The target is a DUF4440 domain-containing protein from Bacteroidota.

Target sequence: MKQFLIVLTMLACGISSKAQTAEDSVKAVINKMFLAMKEGNGDNLKSTFSDSLVFQAISKNKDGRDVVKNVDPVGFINFISKEAPGNADERIVFDVVKVDGALAIAWTPYNFYYKGAFSHCGVNSFQLIRLNGEWKIQYLIDTRRKQGCVVQQ

Starting minibinder: QKFNFPYFNYFGLMSAAYDAIDELRKQGNEEKAQQLEALLEQLFDNMDDEDKQEELMEKIMEVLEEVAQ

Folding the sequences together gives this model.
Amino acid sequence: MKQFLIVLTMLACGISSKAQTAEDSVKAVINKMFLAMKEGNGDNLKSTFSDSLVFQAISKNKDGRDVVKNVDPVGFINFISKEAPGNADERIVFDVVKVDGALAIAWTPYNFYYKGAFSHCGVNSFQLIRLNGEWKIQYLIDTRRKQGCVVQQ
Amino acid sequence: QKFNFPYFNYFGLMSAAYDAIDELRKQGNEEKAQQLEALLEQLFDNMDDEDKQEELMEKIMEVLEEVAQ
Repeated sequence: MKQFLIVLTMLACGISSKAQTAEDSVKAVINKMFLAMKEGNGDNLKSTFSDSLVFQAISKNKDGRDVVKNVDPVGFINFISKEAPGNADERIVFDVVKVDGALAIAWTPYNFYYKGAFSHCGVNSFQLIRLNGEWKIQYLIDTRRKQGCVVQQ
Repeated sequence: QKFNFPYFNYFGLMSAAYDAIDELRKQGNEEKAQQLEALLEQLFDNMDDEDKQEELMEKIMEVLEEVAQ
């Protein structure tokens, strides 16, 4: 009787689902960001960001040197809110996703299309944090180029 | 220099340009509306090029200033 009850209790614990859920939850937040961009849904986009998001981009100046610029998250959200559905279309793959407690990283090669035309490609580097049981994007930096895309167009 | 580079704020400028396009079309000024649209498309075509972005943002601001007069 006791051993049968112990076996039933152990089977109910669902231990394996917790590890899978963490990575899946991180991917879901990143996928929600790009779906919100594609739909022009600024509220859903904002919901993926922490209140203290740092957003940056790397581009090249005329001398061919890399320049890092901050991107205003409020300006970005407002821009997306005014886009028609389908205009801002970023297509990613998940190359690396790692989770350590309340910290996650993701490396997502991408192609970006604006109004159906190829704009540029690069890689997104994400950091996410879990706050009050929810994953939020805390840091995002991307590279940008027109040649040598990791993901085929 | 009209832009402060601690924040690369071209998305804010693009939002203002879209508002201006809508207003210009309500006023029947299709020429200026198409000019702003063309500049925005060029900006998206040059998101990998910092100097071209600065040049295009300056042109967008010039058109916005003309429209505001």

All structures and binding effects here are predictions rather than measurements, and they may be mistaken.

## Mutant 1: Y18→F + D19→N

Y18→F + D19→N, both in the binder's first helix, leaves predicted affinity essentially unchanged. One mutation removes a hydroxyl and the other a negative charge. Neither the starting design nor the mutant can be placed reliably on the target, so there are no contacts to interpret. The starting design remains the current lead.

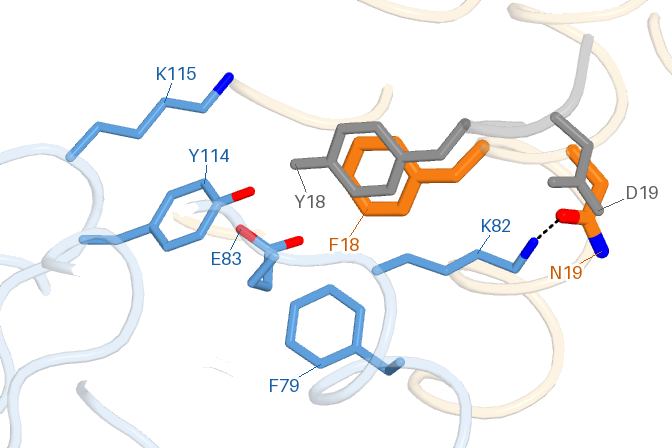
Y18→F + D19→N near target F79, K82, E83, Y114 and K115, with old side chains in gray, new ones in orange and target residues in blue. In every panel, a dashed line is a polar contact in that particular model; the discussion ignores those that don't recur across predictions.

## Mutant 2: F5→Y + D51→S

The calculation is indifferent to F5→Y + D51→S. Binder Y5, in the loop before the first helix, finds no consistent partner, while binder S51, in the third helix, rests against target K62. With no trustworthy starting pose for comparison, it is hard to say whether that contact is new. Neither mutation is kept.

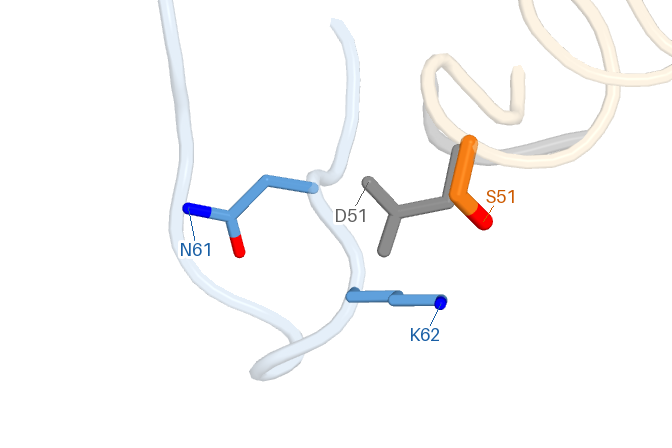
D51→S beside target N61 and K62.

## Mutant 3: E41→Q + F44→M

E41→Q + F44→M, in the binder's second helix, is expected to enhance affinity. A well-defined binding mode now emerges. Binder Q41 lies against target Y114, and binder M44 nestles among target F79, F112 and Y114, with a backbone hydrogen bond to target S119.

Methionine is hydrophobic but flexible, so it may fit among these rings more easily than a rigid phenylalanine. Removing the charge at binder position 41 could also help, and the two effects cannot be separated here. This mutant becomes the current lead.

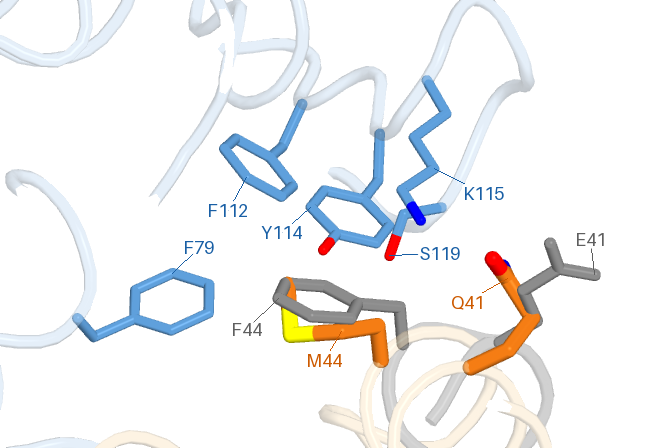
E41→Q + F44→M with target F79, F112, Y114, K115 and S119.

## Mutant 4: S15→A

With S15→A in the first helix, the modelled interaction is about as strong as before. Binder S15 touches target N78, and alanine keeps that contact while also meeting target K82. Both side chains are small, and the hydroxyl seems to offer no net advantage. The current lead keeps serine.

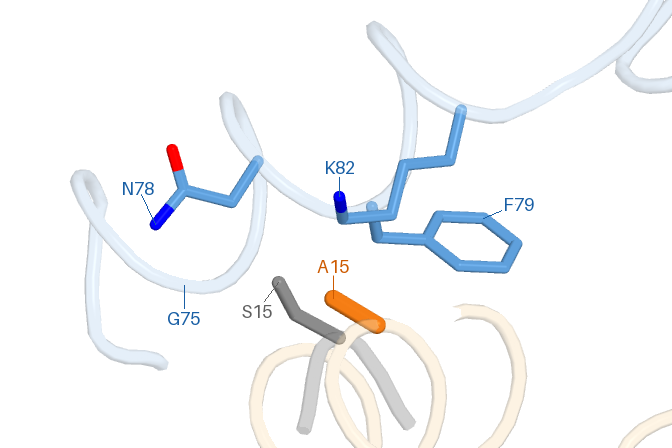
S15→A with target G75, N78, F79 and K82.

## Mutant 5: F11→H + S15→L

Predicted affinity is lower for F11→H + S15→L, both in the first helix. In the current lead, binder F11 sits on a hydrophobic patch formed by target V71, F76 and F79, and binder S15 lies against target N78. The mutant no longer has a dependable placement on the target.

Histidine is more polar than phenylalanine and may suit the patch poorly, while leucine may crowd a spot that accepts serine or alanine. Either could be responsible, and both are dropped.

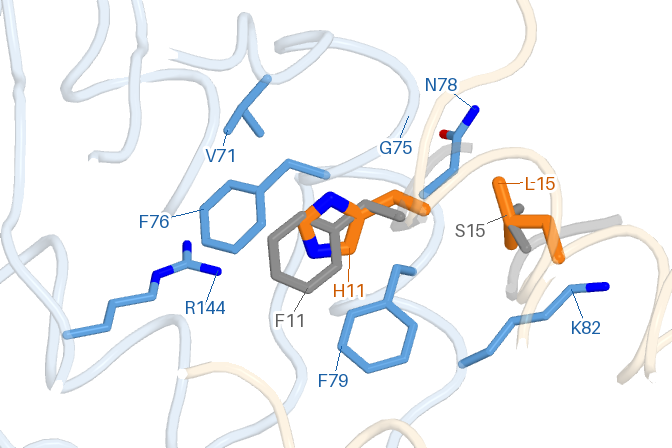
F11→H + S15→L among target V71, G75, F76, N78, F79, K82 and R144.

## Mutant 6: Y7→I

Y7→I, in the loop before the first helix, is computed to be neutral. Binder Y7 leans on target N70, whereas isoleucine has no lasting contact with the target. Further away, binder E50 loses touch with target N61. These contacts apparently contribute little, and the current lead stays as it is.

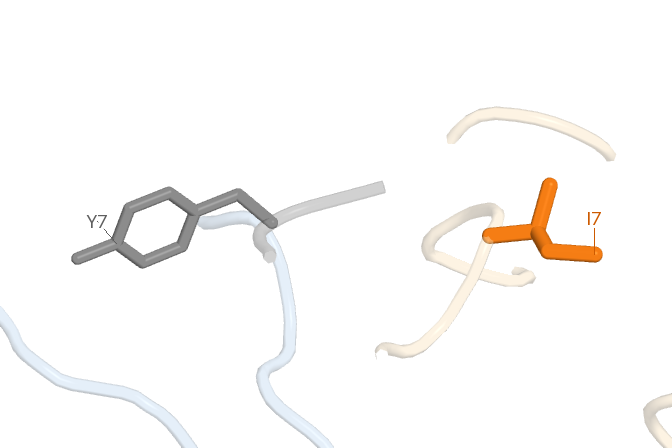
Y7→I, with the old binder superimposed on the new pose and no target residue near enough to show.

## Mutant 7: N9→S

N9→S, in the same loop, is favored by the calculation. Binder N9 lies against target V71, but the shorter serine sits against target D72 instead. Binder Y7 meanwhile loosens its contact with target N70.

A small hydroxyl-bearing side chain is a natural neighbor for an aspartate, to which it can donate a hydrogen bond, and this may explain the gain. S9 joins Q41 and M44 in the current lead.

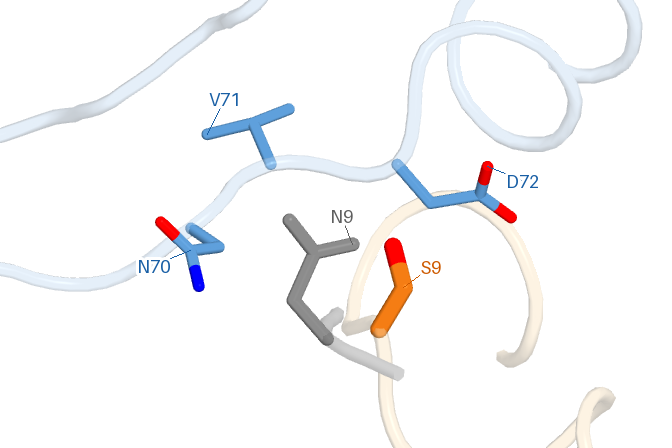
N9→S next to target N70, V71 and D72.

## Mutant 8: Y18→K

The modelled interaction gets much stronger with Y18→K in the first helix. Binder Y18 lies against target F79, K82 and E83 and hydrogen-bonds to target E83 and Y114. Lysine touches the same trio, gives up the bond to Y114 and forms a salt bridge with E83.

Lysine seems to serve both parts of this site: its hydrocarbon stem can cover the aromatic ring while its charged tip meets the glutamate. Binder S15 also gains contact with target F79. The improvement comes even though binder M44 moves off that ring and binder D48 loses a salt bridge to target K146. K18 is carried forward.

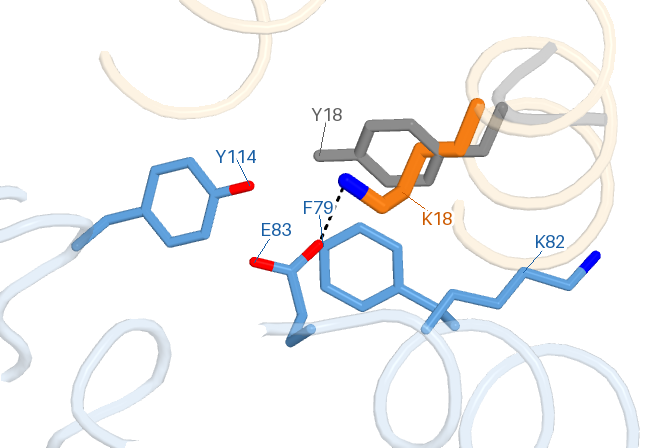
Y18→K with target F79, K82, E83 and Y114.

## Mutant 9: Y7→F + Q53→L

Y7→F + Q53→L makes no appreciable difference to predicted affinity. In the loop, binder Y7 only grazes target N70, and phenylalanine has no regular partner. In the third helix, leucine cannot make the hydrogen bond that binder Q53 offers target K69, although the salt bridge from binder D48 to target K146 returns. These changes may be minor or may cancel out. Neither mutation is retained.

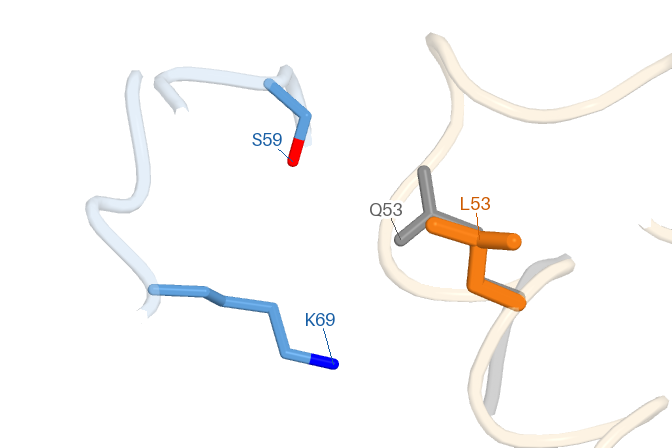
Q53→L near target S59 and K69.

## Mutant 10: M44→L

M44→L, in the second helix, is expected to reduce affinity. In the current lead, binder M44 contacts target F112 and Y114 and makes a backbone hydrogen bond to target S119. Leucine keeps Y114 and picks up target F79, but loses F112 and that bond.

The following loop suffers too: binder M47 leaves target R144, and binder D48 loses a backbone hydrogen bond with target K60, though it bridges to target K146. Hydrophobicity alone seems insufficient here. Methionine's longer, unbranched chain probably lets this stretch of the binder seat better, and it stays.

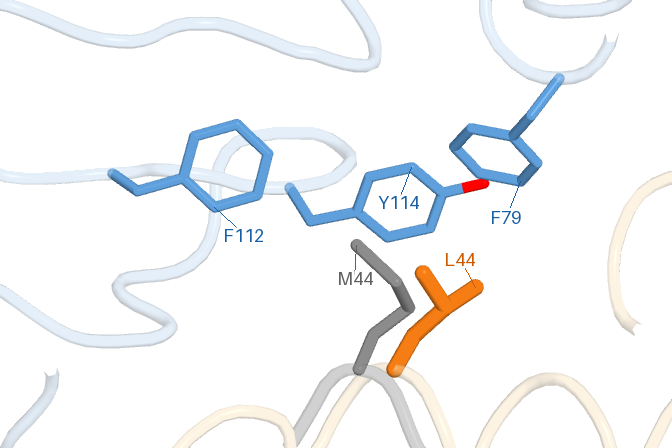
M44→L against target F79, F112 and Y114.

## Mutant 11: Y7→W

Predicted affinity holds steady with Y7→W. The faint contact between binder Y7 and target N70 disappears, and the larger ring finds nothing to replace it. Together with the isoleucine and phenylalanine results, this suggests that this loop position lies outside the working interface. Tyrosine remains.

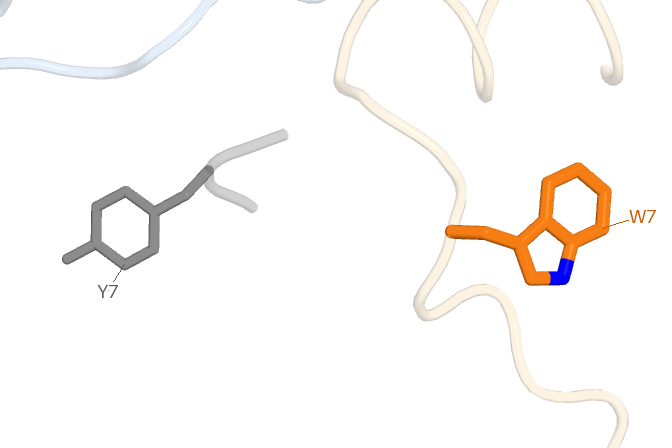
Y7→W, with the old binder overlaid on the new pose and no target residue close enough to draw.

## Mutant 12: F8→N + K18→W

F8→N + K18→W is strongly disfavored by the calculation. Binder F8, in the loop, has no persistent target contact, and asparagine merely brushes target N70 and D72. In the first helix, binder W18 still covers target F79 and K82, but a hydrogen bond replaces lysine's salt bridge to target E83. Binder S15 also loses its hydrogen bonding to target K82, and the return of the bridge from binder D48 to target K146 does not compensate.

Losing the charge pair at binder position 18 is a likely cause, since lysine also outperformed tyrosine there. F8→N may contribute as well, perhaps by altering the loop's shape. Both mutations are discarded.

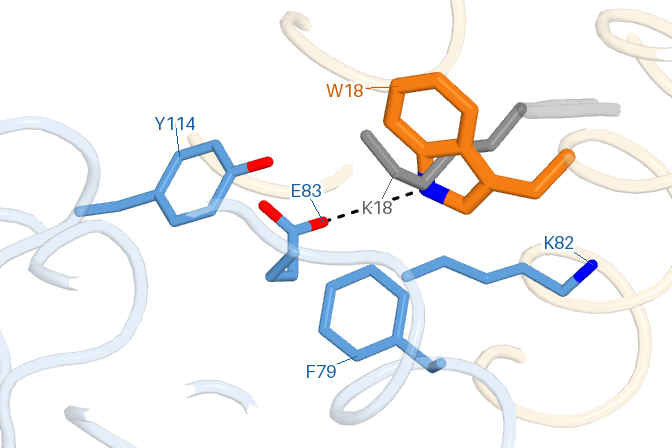
K18→W with target F79, K82, E83 and Y114.

## Mutant 13: D45→M

D45→M, at the end of the second helix, is computed to be favorable. Binder D45 engages the target only through a backbone hydrogen bond to K146. Methionine preserves that bond and adds side-chain packing against target A117 and S119, small uncharged residues that plausibly suit a nonpolar neighbor better than a carboxylate.

Several earlier contacts also return: binder Q41 with target Y114, binder M44 with target F79, and the salt bridge from binder D48 to target K146. Binder S15 gives up a backbone hydrogen bond to target K82. M45 enters the current lead.

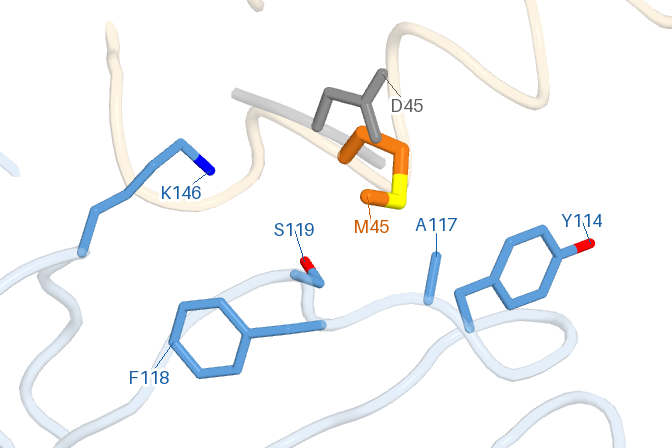
D45→M with target Y114, A117, F118, S119 and K146.

## Mutant 14: S15→A

In this new background, S15→A leaves the modelled interaction much the same. Binder S15 touches target N78 and F79 and hydrogen-bonds to target K82. Alanine touches all of them without the bond. An exposed hydrogen bond competes with water and often adds little, which may be the case here. Serine is retained.

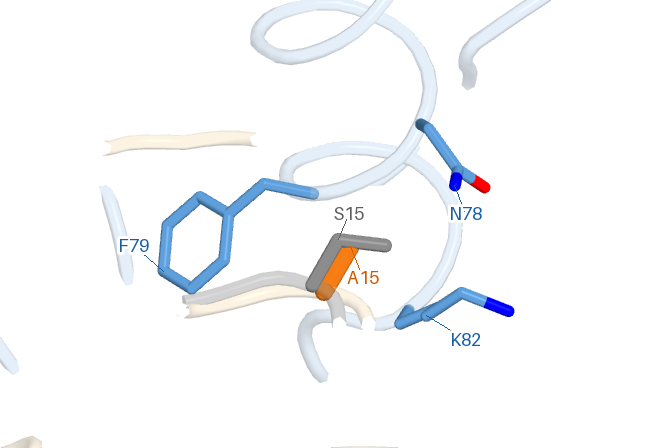
S15→A beside target N78, F79 and K82.

## Mutant 15: Q53→L

Q53→L on its own is neither favored nor disfavored by the calculation. Binder Q53, in the third helix, no longer holds onto the target in the current lead, and leucine does not engage it either. Binder M47 slips away from target F112 at no evident cost. The mutation is not adopted.

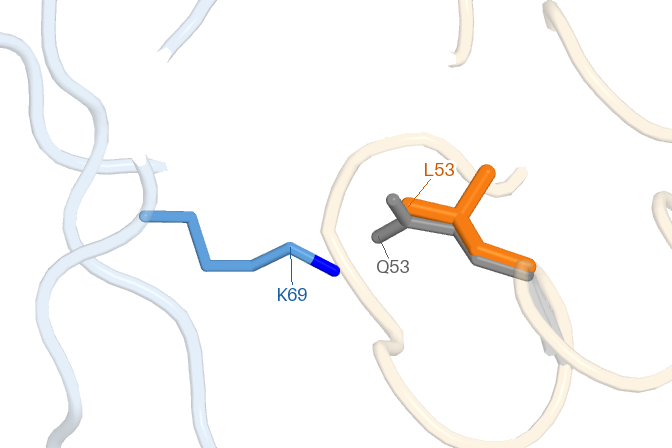
Q53→L near target K69.

## Mutant 16: F11→K

Predicted affinity is far lower with F11→K in the first helix. Binder F11 spreads across target V71, G75, F76 and F79. Lysine only skims target V71, D72, G75 and F76, and binder S9 loses its contact with D72.

A narrow, charged side chain is probably a poor substitute for a flat ring on this hydrophobic surface, and the nearby aspartate supplies no salt bridge. This single mutation also makes it more plausible that histidine contributed to the predicted loss in mutant 5. F11 stays.

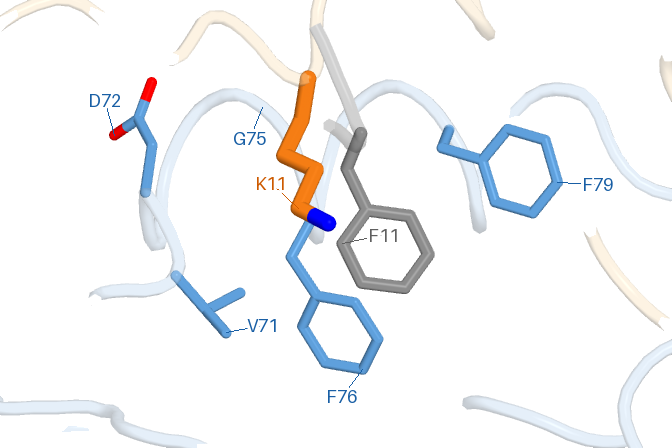
F11→K with target V71, D72, G75, F76 and F79.

## Mutant 17: D19→L

The modelled interaction gets weaker with D19→L, also in the first helix. Binder D19 lies against target K82 and forms a salt bridge with it, while leucine keeps only the packing. Binder S15 loses its contacts with target N78, F79 and K82, apart from a new hydrogen bond to the F79 backbone.

The charge pair likely helps hold this part of the helix in place. Removing the charge had no visible cost in mutant 1, but that design had no reliable pose to disrupt. The current lead keeps D19.

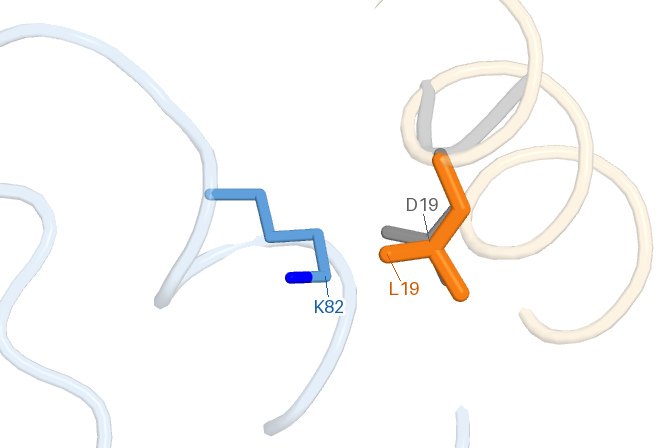
D19→L facing target K82.

## What this target wants from a binder

The best design is mutant 13, which carries N9→S + Y18→K + E41→Q + F44→M + D45→M. Its predicted affinity is far higher than that of the starting design, and its interface is modelled with confidence.

Final sequence: QKFNFPYFSYFGLMSAAKDAIDELRKQGNEEKAQQLEALLQQLMMNMDDEDKQEELMEKIMEVLEEVAQ

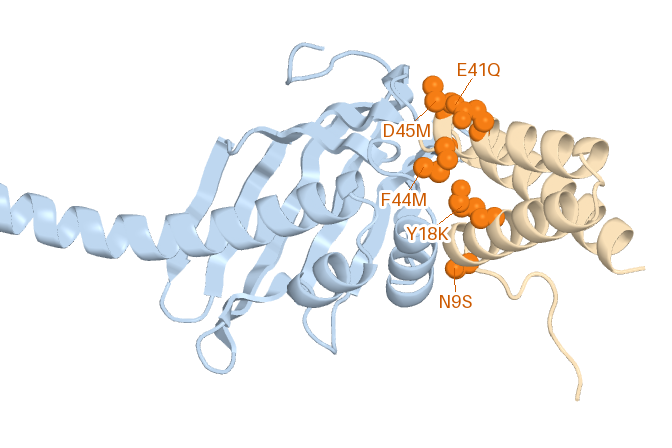
The whole final complex, with the target in pale blue, the binder in pale orange and the side chains that differ from the start as orange spheres.

The predictions favor hydrophobic coverage of target F79 and its surroundings. Binder F11 supplies a ring for the patch at target V71, G75, F76 and F79, while binder M14 and L40, neither of them varied, also touch F79. Flexible methionines suit the second helix, with binder M44 among target F79, F112 and Y114, and binder M45 against target A117 and S119. Binder Q41 lies on target Y114, though its own contribution was never isolated.

Around this core, the calculation prefers complementary charges and small side chains. Binder K18 pairs with target E83, binder D19 pairs with target K82, and binder S9 hydrogen-bonds to target D72. Binder position 15 accepts serine or alanine. The model also shows untested contacts: binder M47 rests on target F112, H120 and R144, and binder E37, D48 and E50 form salt bridges with target K115, K146 and K69, respectively.

On the binder, the predictions argue against lysine and possibly histidine at position 11, aromatic rings in place of K18, and leucine in place of D19 or M44. The substitutions tried at binder positions 7 and 53, which have little hold on the target, bring no computed benefit.